# Designing a minibinder against nitrile hydratase subunit beta

The target, from the nitrile hydratase beta subunit of Paenibacillus: MNRIFNHLEQVDLIGKLADMKEQHYRQTVLISALLELLIEKGQLTHSELENKLVQLDAINPDPIYPKQ

The starting design, a 94-residue minibinder: SEQLQRFVDIMEEQYKEAKETGDPEKVAKKQRKIFLEEAAEAADDATLLVAIAIASQMFQDVLLGYLESEADGDDEEIDEIAEEAFSKMRRLAQ

The predicted pose of the binder on its target:
Amino acid sequence: MNRIFNHLEQVDLIGKLADMKEQHYRQTVLISALLELLIEKGQLTHSELENKLVQLDAINPDPIYPKQ
Amino acid sequence: SEQLQRFVDIMEEQYKEAKETGDPEKVAKKQRKIFLEEAAEAADDATLLVAIAIASQMFQDVLLGYLESEADGDDEEIDEIAEEAFSKMRRLAQ
């Protein structure tokens, strides 16, 4: 059941959602770069990372489908 | 890890703040700064640093989900999702 305020409030909410999605993507990129640096320096292995991700993915599958 | 447990405690309080203020975007920005500070403290421990980074990303997912569900005003379903996320983060501390 939705409650809709005025048009300005709806535009503001859409803008905030877009901003948060962008910030979320940028943090994903930052974390990916961090992981690559740790592996390049020999402080983390691909196997260690994959084992951790498997442990975390058991309950929360990601439905995101990137498009080319 | 004691650092990761405290980080998750902070995020649980921030989730309450986001609900009380209705401003998850402000909380998300504040959390990003806290994440960078925690990452700097963990810089010499790669496993801890990875866990902190994963927990921070999961929290941002929770805040995004909260904003997406804004229309109903019923927080019980999103609260269960958040609680499951915090439980997974605490398992990283083991």
């Amino acid at each position: 059941m939705n409650r809709i305020f005025n048009h300005l409030e709806q535009v503001d909410l859409i803008g905030k959602l877009a901003d948060m999605k962008e910030q979320h993507y940028r943090q994903t990129v930052l974390i990916s770069a961090l992981l690559e640096l740790l592996i390049e320096k020999g402080q983390l292995t691909h196997s260690e990372l994959e084992n951790k991700l498997v442990q975390l993915d058991a309950i929360n599958p990601d439905p995101i489908y990137p498009k080319q | 890890s004691e650092q990761l447990q405290r980080f998750v405690d902070i995020m649980e309080e921030q989730y309450k703040e986001a609900k009380e203020t209705g401003d998850p975007e402000k909380v998300a920005k504040k959390q990003r700064k806290i994440f960078l500070e925690e990452a700097a403290e963990a810089a010499d421990d790669a496993t801890l640093l990875v866990a902190i980074a994963i927990a921070s990303q999961m929290f941002q997912d929770v805040l995004l989900g909260y904003l997406e569900s804004e229309a109903d005003g019923d927080d019980e379903e999103i609260d269960e999702i958040a609680e499951e996320a915090f439980s997974k983060m605490r398992r990283l501390a083991q």

The site is a mostly helical stretch of the target. One end offers Leu13, Leu17 and Met20, bordered by Lys16, Asp19 and Lys21. The middle is polar, with His24, Gln27 and Thr28, and beyond it lies a hydrophobic patch that includes Leu30, Ile31, Leu34, Leu35 and Leu38. The binder meets this surface mainly with its second and third helices.

All structures and binding changes here are computed, not measured. Each trial mutates the reference, meaning the best design so far.

## Trial 1: Gln57→Leu/Asp61→Phe

Introducing Gln57→Leu/Asp61→Phe is predicted to lower binding. In the reference, both binder residues hydrogen-bond to target His24 from helix 3, and Gln57 also bonds to target Gln27 and Thr28. Leucine and phenylalanine cannot supply these bonds, which may leave the polar middle unsatisfied. The mutant has no reliable modelled pose, and is dropped.

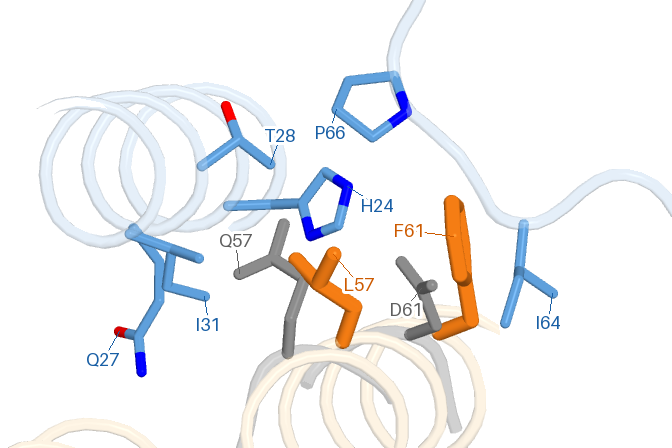
Gln57→Leu/Asp61→Phe near target His24, Gln27, Thr28 and Ile31, with old side chains gray, new ones orange and target residues blue. These views use one predicted model apiece and draw its polar contacts as dashes; a bond that most other predictions lack is treated as absent in the text.

## Trial 2: Ala53→Glu/Arg91→Ser

When Ala53→Glu/Arg91→Ser is introduced, predicted binding declines. Binder Ala53 sits against target Ile31, while Arg91, on helix 4, only grazes target Ile59. Burying a carboxylate against isoleucine is the likelier problem, but the mutant's placement is too uncertain to confirm it. The reference stays.

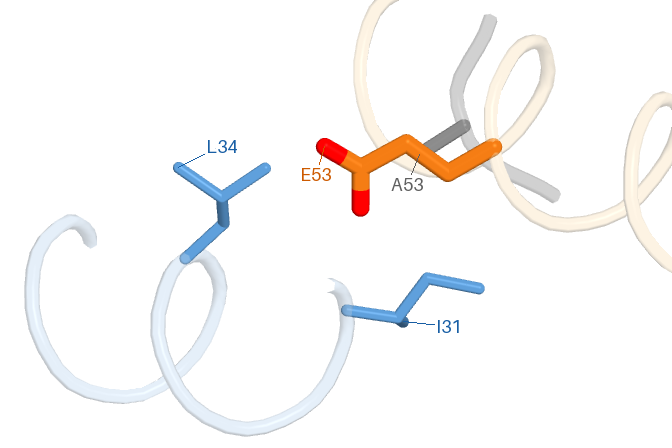
Ala53→Glu beside target Ile31 and Leu34.

## Trial 3: Glu25→Ile/Lys29→Glu/Phe35→Leu/Leu36→Phe

For Glu25→Ile/Lys29→Glu/Phe35→Leu/Leu36→Phe, the computed outcome is negative for binding. On binder helix 2, Glu25 touches target Lys16 and Met20 but lies near the like charge of Asp19. Binder Phe35 rests on target Leu30, while Lys29 and Leu36 contribute little. Relieving the repulsion does not suffice in this combination, and with no trustworthy pose the cause remains open. None is kept.

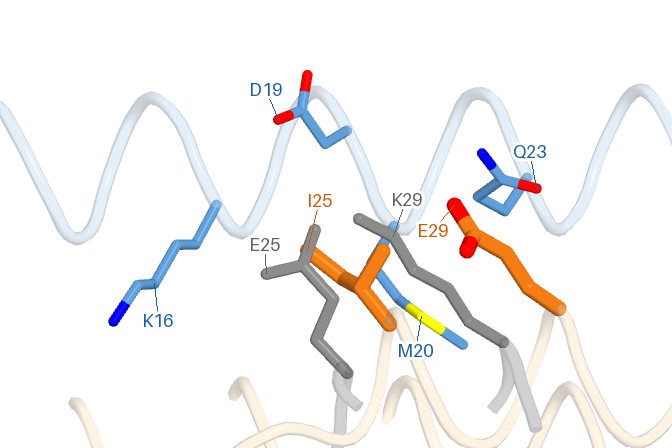
Glu25→Ile/Lys29→Glu near target Lys16, Asp19, Met20 and Gln23.

## Trial 4: Val50→Ile/Leu67→Glu/Ala71→Asp

Val50→Ile/Leu67→Glu/Ala71→Asp renders the binder less potent in the prediction. Binder Val50 contacts target Leu35, and Leu67 lies across target Leu13, Lys16, Leu17 and Met20. Binder Ala71, a turn further along, has no lasting partner. Placing acids beside this largely nonpolar patch may be costly, although the new contacts cannot be modelled with confidence. The reference is unchanged.

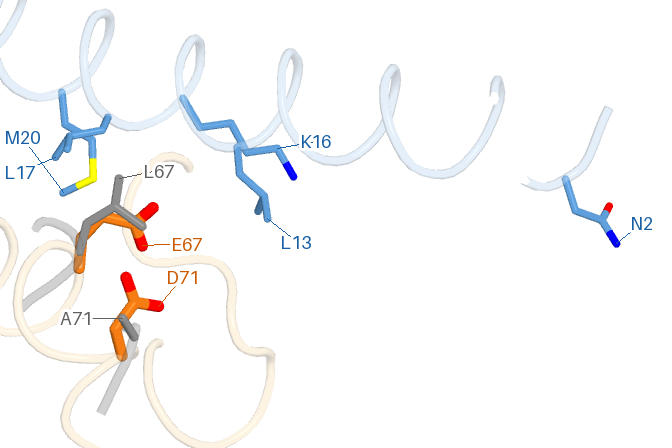
Leu67→Glu/Ala71→Asp near target Leu13, Lys16, Leu17 and Met20.

## Trial 5: Asp61→Gln/Glu68→Tyr

Introducing Asp61→Gln/Glu68→Tyr is expected to weaken binding. Binder Asp61 hydrogen-bonds to target His24, and Glu68 touches target Leu17 while forming a salt bridge with Lys21. Tyrosine cannot make that bridge, and glutamine may be too long to preserve the histidine bond. Again no dependable pose emerges, and the pair is discarded.

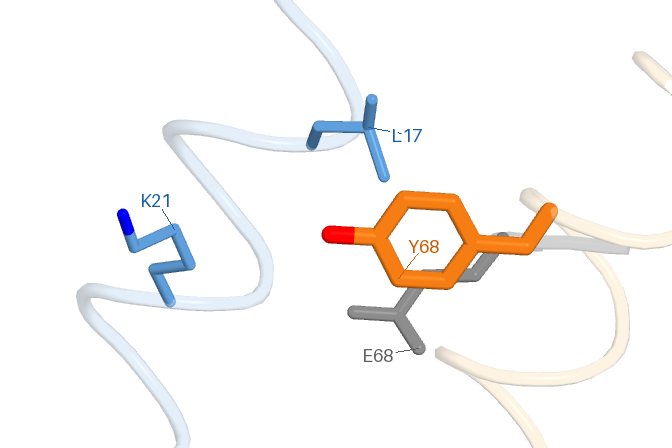
Glu68→Tyr beside target Leu17 and Lys21.

## Trial 6: Glu25→Leu/Arg32→Glu/Thr47→Asp/Leu67→Ser

When Glu25→Leu/Arg32→Glu/Thr47→Asp/Leu67→Ser is introduced, predicted binding improves. Binder Leu25 settles against target Asp19, Met20 and Gln23 without the former charge repulsion. Where Arg32 hardly reached the target, Glu32 hydrogen-bonds to target Gln23, touches Leu30 and forms a salt bridge with Arg26. Binder Ser67 retains only the Met20 contact, and position 47 stays disengaged.

Better charge matching along helix 2 is a plausible explanation, though no mutation is tested alone. This design becomes the reference.

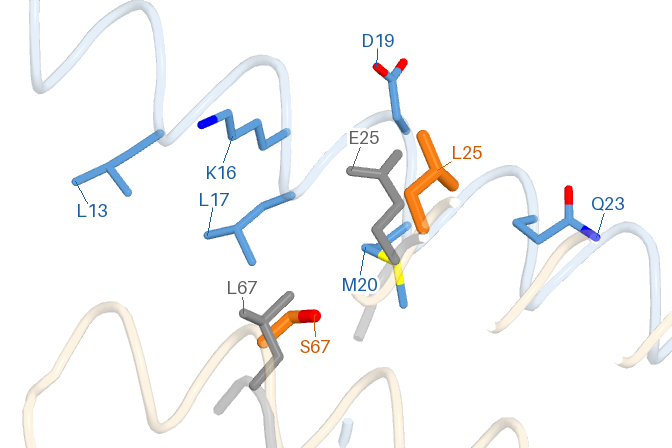
Glu25→Leu/Leu67→Ser near target Leu13, Lys16, Leu17, Asp19, Met20 and Gln23.

## Trial 7: Phe35→Leu/Ser67→Ala

For Phe35→Leu/Ser67→Ala, the computed outcome is essentially flat for binding. Binder Leu35 only brushes the target where phenylalanine rested on Leu34, and binder Gln57 loses its bond to target His24. Ala67 touches target Met20 just as serine does, suggesting that the hydroxyl is dispensable. The reference stays.

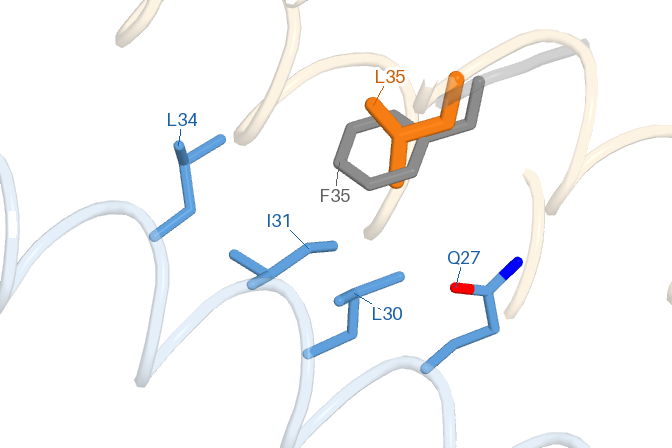
Phe35→Leu near target Gln27, Leu30, Ile31 and Leu34.

## Trial 8: Lys29→Arg/Glu32→Gln

Lys29→Arg/Glu32→Gln leaves the binder neither clearly more nor less potent in the model. Binder Gln32 keeps the hydrogen bond to target Gln23 and the Leu30 contact, but gives up the Arg26 salt bridge. Binder Arg29 engages Gln23 more fully than lysine does. Either the bridge is worth little or the arginine compensates. Neither mutation is carried forward.

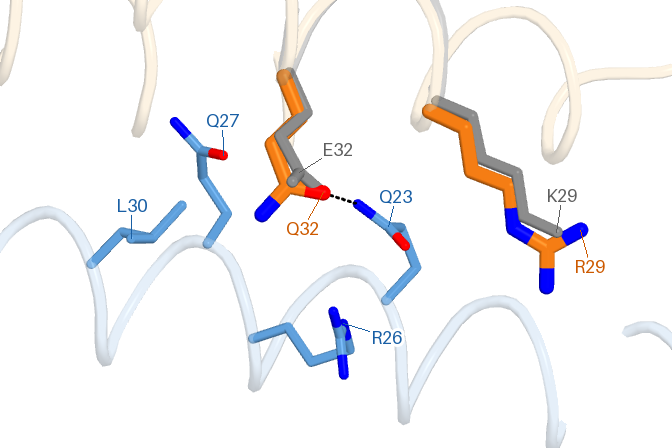
Lys29→Arg/Glu32→Gln near target Gln23, Arg26, Gln27 and Leu30.

## Trial 9: Lys29→Ile/Leu64→Ile/Glu68→Lys

Introducing Lys29→Ile/Leu64→Ile/Glu68→Lys is predicted to lower binding sharply. Binder Lys29 only skims target Gln23, but Leu64 nestles among target Met20, Lys21 and His24, and Glu68 touches Leu17. Isoleucine branches closer to the backbone and may fit position 64 poorly, while Lys68 could repel target Lys21. Both ideas are tentative without a credible pose. The set is rejected.

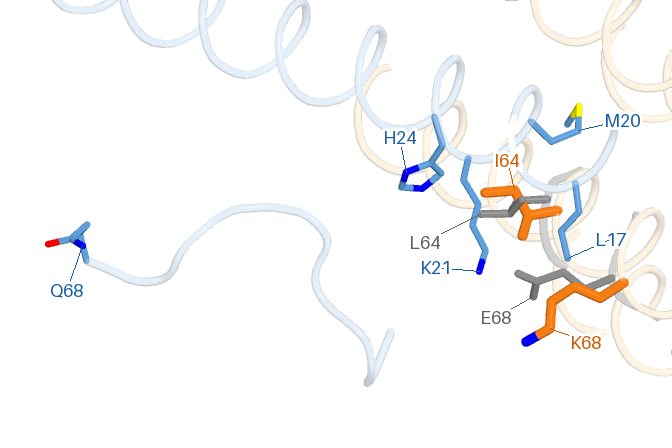
Leu64→Ile/Glu68→Lys near target Leu17, Met20, Lys21 and His24.

## Trial 10: Met58→Leu/Leu64→Asn/Arg91→Glu

When Met58→Leu/Leu64→Asn/Arg91→Glu is introduced, predicted binding falls steeply. Binder Met58 has no stable partner, Arg91 lies on target Ile59, and asparagine removes the nonpolar surface that Leu64 presents to target Met20, Lys21 and His24. The pose is again unresolved. Position 64 is common to this loss and the previous one, making it a suspect, though other mutations accompany it each time. The reference holds.

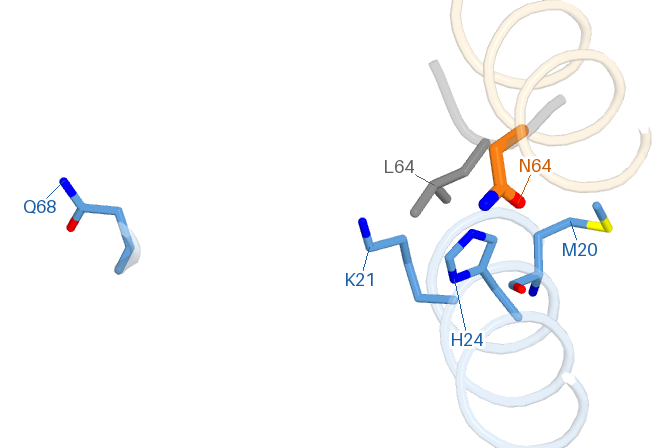
Leu64→Asn near target Met20, Lys21 and His24.

## Trial 11: Ala51→Asp/Ala71→Val

For Ala51→Asp/Ala71→Val, the computed outcome is positive for binding. Both alanines on binder helix 3 have little or no contact with the target. Asp51 now forms a salt bridge with target Lys52, and Val71 reaches far enough to sit against target Leu17. Binder Ile54 also gains contact with Lys52. Each new side chain suits its partner, so either or both may contribute. The pair enters the reference.

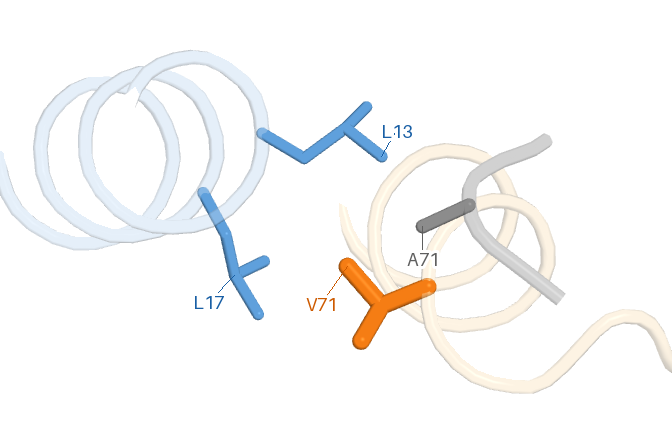
Ala71→Val beside target Leu13 and Leu17.

## Trial 12: Leu25→Ile/Leu63→Arg

Leu25→Ile/Leu63→Arg renders the binder less potent by prediction. Binder Ile25 keeps target Asp19 and Met20 but loses Gln23. Arg63 makes more contact with Met20 than leucine does, yet brings a charge to a nonpolar partner. Binder Glu84 also ends up near the like charge of target Asp62. Any of these could matter, and the pair is dropped.

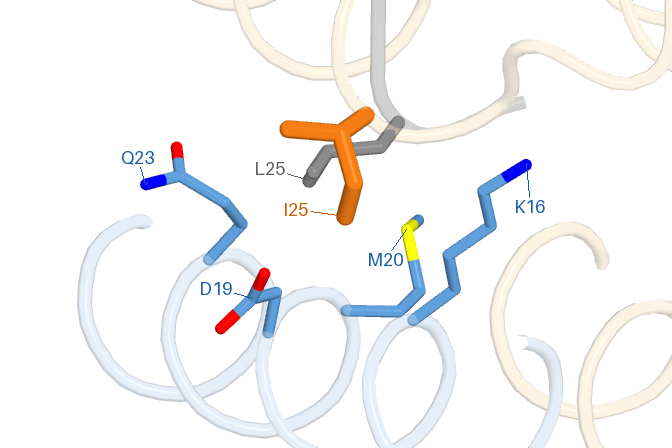
Leu25→Ile near target Lys16, Asp19, Met20 and Gln23.

## Trial 13: Ala28→Gln/Val50→Ile/Glu68→Leu

Introducing Ala28→Gln/Val50→Ile/Glu68→Leu is expected to reduce binding greatly. Binder Gln28 adds a hydrogen bond to the backbone of target Met20 and touches Gln23. Ile50 reaches target Lys52 as well as Leu44, and Leu68 keeps target Leu17. However, binder Leu25, Phe35 and Leu64 lose contact with target Gln23, Ile31 and Met20, respectively. The added bulk may prop the helices apart. The reference stays.

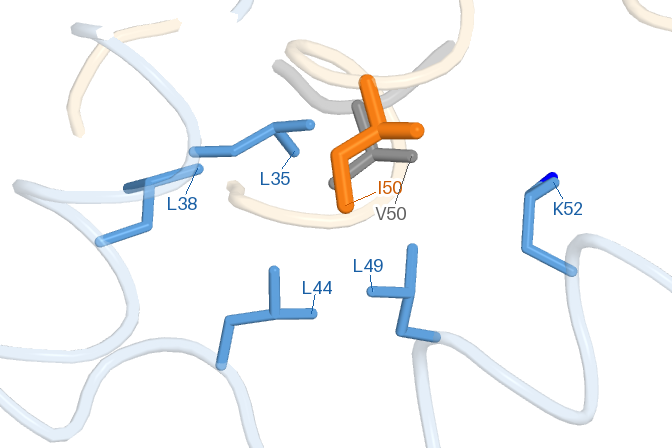
Val50→Ile among target Leu35, Leu38, Leu44, Leu49 and Lys52.

## Trial 14: Ala39→Val/Glu70→Gln/Glu84→Asn

When Ala39→Val/Glu70→Gln/Glu84→Asn is introduced, modelled binding improves. None of the original side chains holds a consistent contact. Binder Val39 now extends from helix 2 to target Leu34, Gln70 grazes target Leu13, and Asn84 stays clear. The added hydrophobic contact may help, as may removing an acid that can approach target Asp62. All three are carried forward.

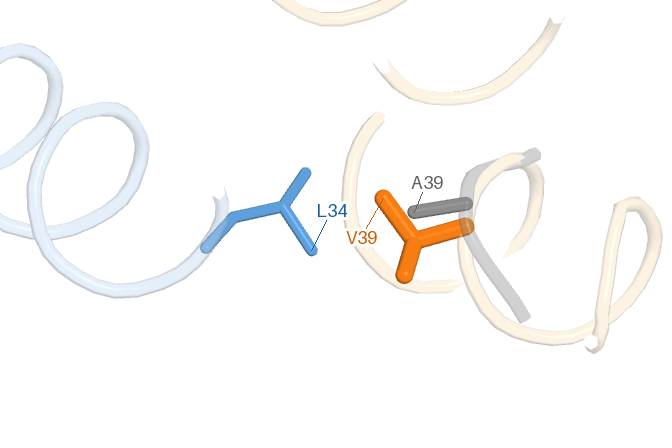
Ala39→Val beside target Leu34.

## Trial 15: Leu25→Met/Ala46→Trp/Gln57→Met/Leu63→Phe

For Leu25→Met/Ala46→Trp/Gln57→Met/Leu63→Phe, the computed outcome is negative for binding. Binder Met25 keeps leucine's partners, Trp46 adds target Leu38 to its Gln43 contact, and Phe63 still only skims target Met20. Met57 stays on target Ile31 but cannot reproduce glutamine's hydrogen bonds to His24 and Thr28. That loss may outweigh the extra packing. The set is discarded.

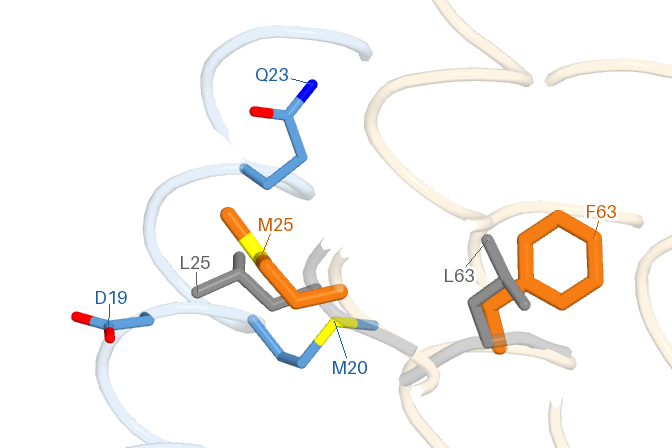
Leu25→Met/Leu63→Phe near target Asp19, Met20 and Gln23.

## Trial 16: Gly65→Ala/Ser69→Ala

Gly65→Ala/Ser69→Ala leaves the binder about equally potent in the prediction. Neither helix 3 position engages the target before or after, although binder Pro24 picks up target Met20. Alanine generally favors helices, but that brings no evident benefit here. The reference is retained.

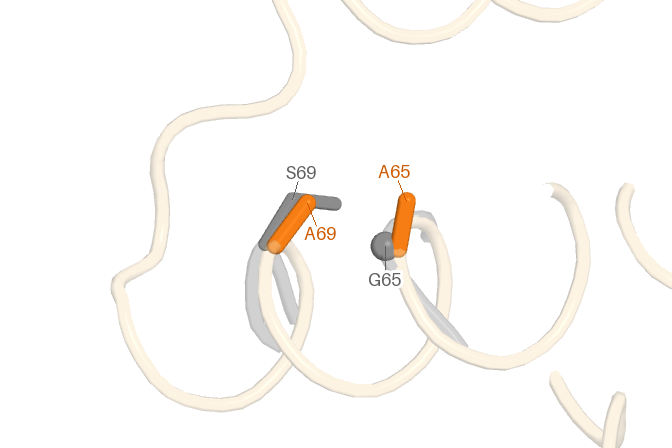
Gly65→Ala/Ser69→Ala, with no target residue close enough to be drawn.

## Trial 17: Ala46→Arg/Gln57→Tyr/Leu63→Phe

Introducing Ala46→Arg/Gln57→Tyr/Leu63→Phe is predicted to lower binding. Binder Arg46 hydrogen-bonds to the backbone of target Gln43, touches Leu44 and forms a salt bridge with Glu48, while Phe63 rests on target Met20. Tyr57 keeps target Ile31 but loses the bonds to His24 and Thr28. As in trial 15, new contacts may fail to repay that loss, though both trials also alter positions 46 and 63. None is kept.

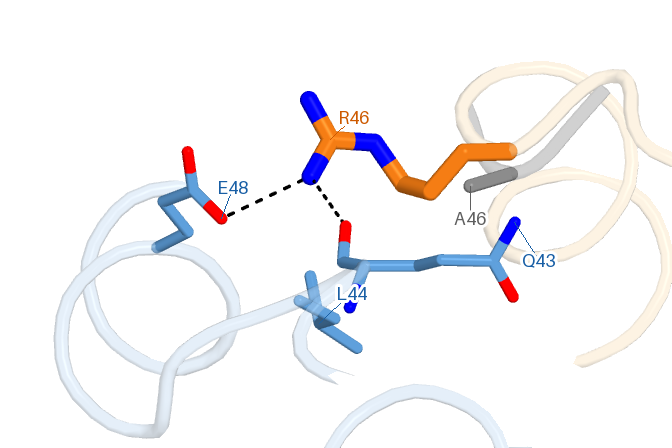
Ala46→Arg near target Gln43, Leu44 and Glu48.

## Trial 18: Ala55→Ser/Ser87→Arg/Arg91→Val

When Ala55→Ser/Ser87→Arg/Arg91→Val is introduced, predicted binding rises. From binder helix 4, Arg87 spans a gap that serine does not, lying against target Pro61 and hydrogen-bonding to its backbone. Val91 keeps the target Ile59 contact with a compact nonpolar group, and position 55 remains uninvolved. Binder Val50 and Ala53 also gain target Lys52 and Leu35, respectively. A better hold on the target's loop is a reasonable explanation. This becomes the reference.

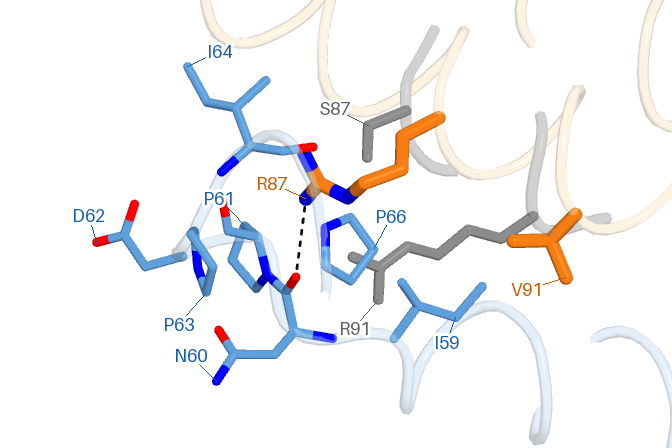
Ser87→Arg/Arg91→Val along the target loop containing Ile59, Asn60, Pro61 and Asp62.

## Trial 19: Glu32→Asn/Asp51→Tyr/Ser67→Trp

For Glu32→Asn/Asp51→Tyr/Ser67→Trp, the computed outcome is strongly negative for binding. The shorter binder Asn32 loses the hydrogen bond to target Gln23 and the bridge to Arg26, while Tyr51 forfeits the bridge to target Lys52. Trp67 spreads across target Leu13, Lys16, Leu17 and Met20, but binder Ala53 and Ile54 lose target Leu35 and Leu56. Missing polar links and a shifted fit could both be responsible. The reference stays.

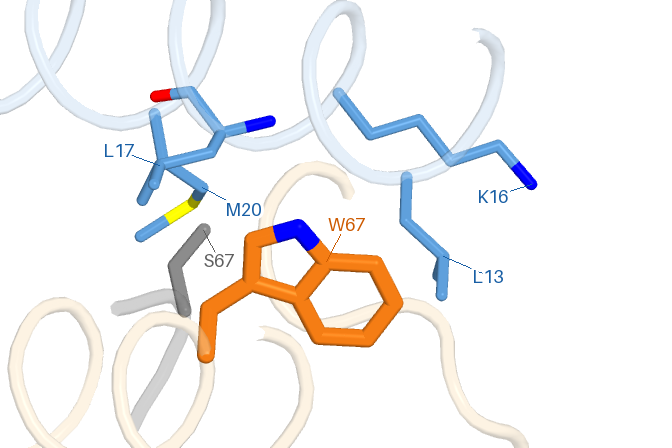
Ser67→Trp near target Leu13, Lys16, Leu17 and Met20.

## The final design

The best design overall comes from trial 18 and carries the mutations of trials 6, 11, 14 and 18. It is predicted to bind far better than the start, with a confidently modelled interface.

Its sequence: SEQLQRFVDIMEEQYKEAKETGDPLKVAKKQEKIFLEEVAEAADDADLLVDIAISSQMFQDVLLGYSESQVDGDDEEIDEIAENAFRKMRVLAQ

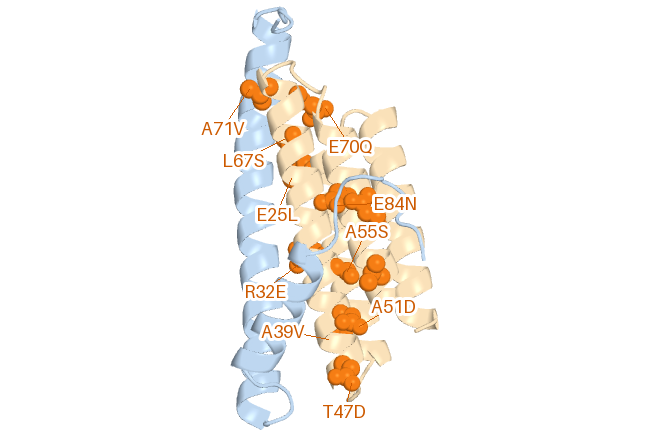
The whole final complex, with the target pale blue, the binder pale orange and side chains that differ from the start as orange spheres.

## What this target wants from a binder

The predictions favor nonpolar contacts toward the ends of the site and polar partners in the middle. Because mutations come in groups, each preference is an inference.

Around target Met20 and Leu17, they favor leucine at binder positions 25 and 64, small residues at 28 and 67, and valine at 71. On the other side, binder Val39, Leu49, Val50, Ala53 and Ile54 cover target Leu34, Leu35, Leu38, Leu44, Leu53 and Leu56 with modest hydrophobic side chains.

In the middle, binder Ser56 and Asp61 hydrogen-bond to target Gln27 and His24. Every set replacing binder Gln57 fares worse, although the final model shows it only packing against target Ile31, so the value of its earlier hydrogen bonds is uncertain. Position 32 appears to need enough length to bond to target Gln23, with either glutamate or glutamine. Binder Asp51 complements target Lys52, and Arg87 and Val91 hold the target loop at Pro61 and Ile59.

The predictions discourage acids facing the target's hydrophobic patches, nonpolar replacements in the polar middle, and changes to binder Leu64 or Glu68. They also caution against bulk for its own sake: a larger side chain can gain contacts while the interface as a whole is predicted to weaken.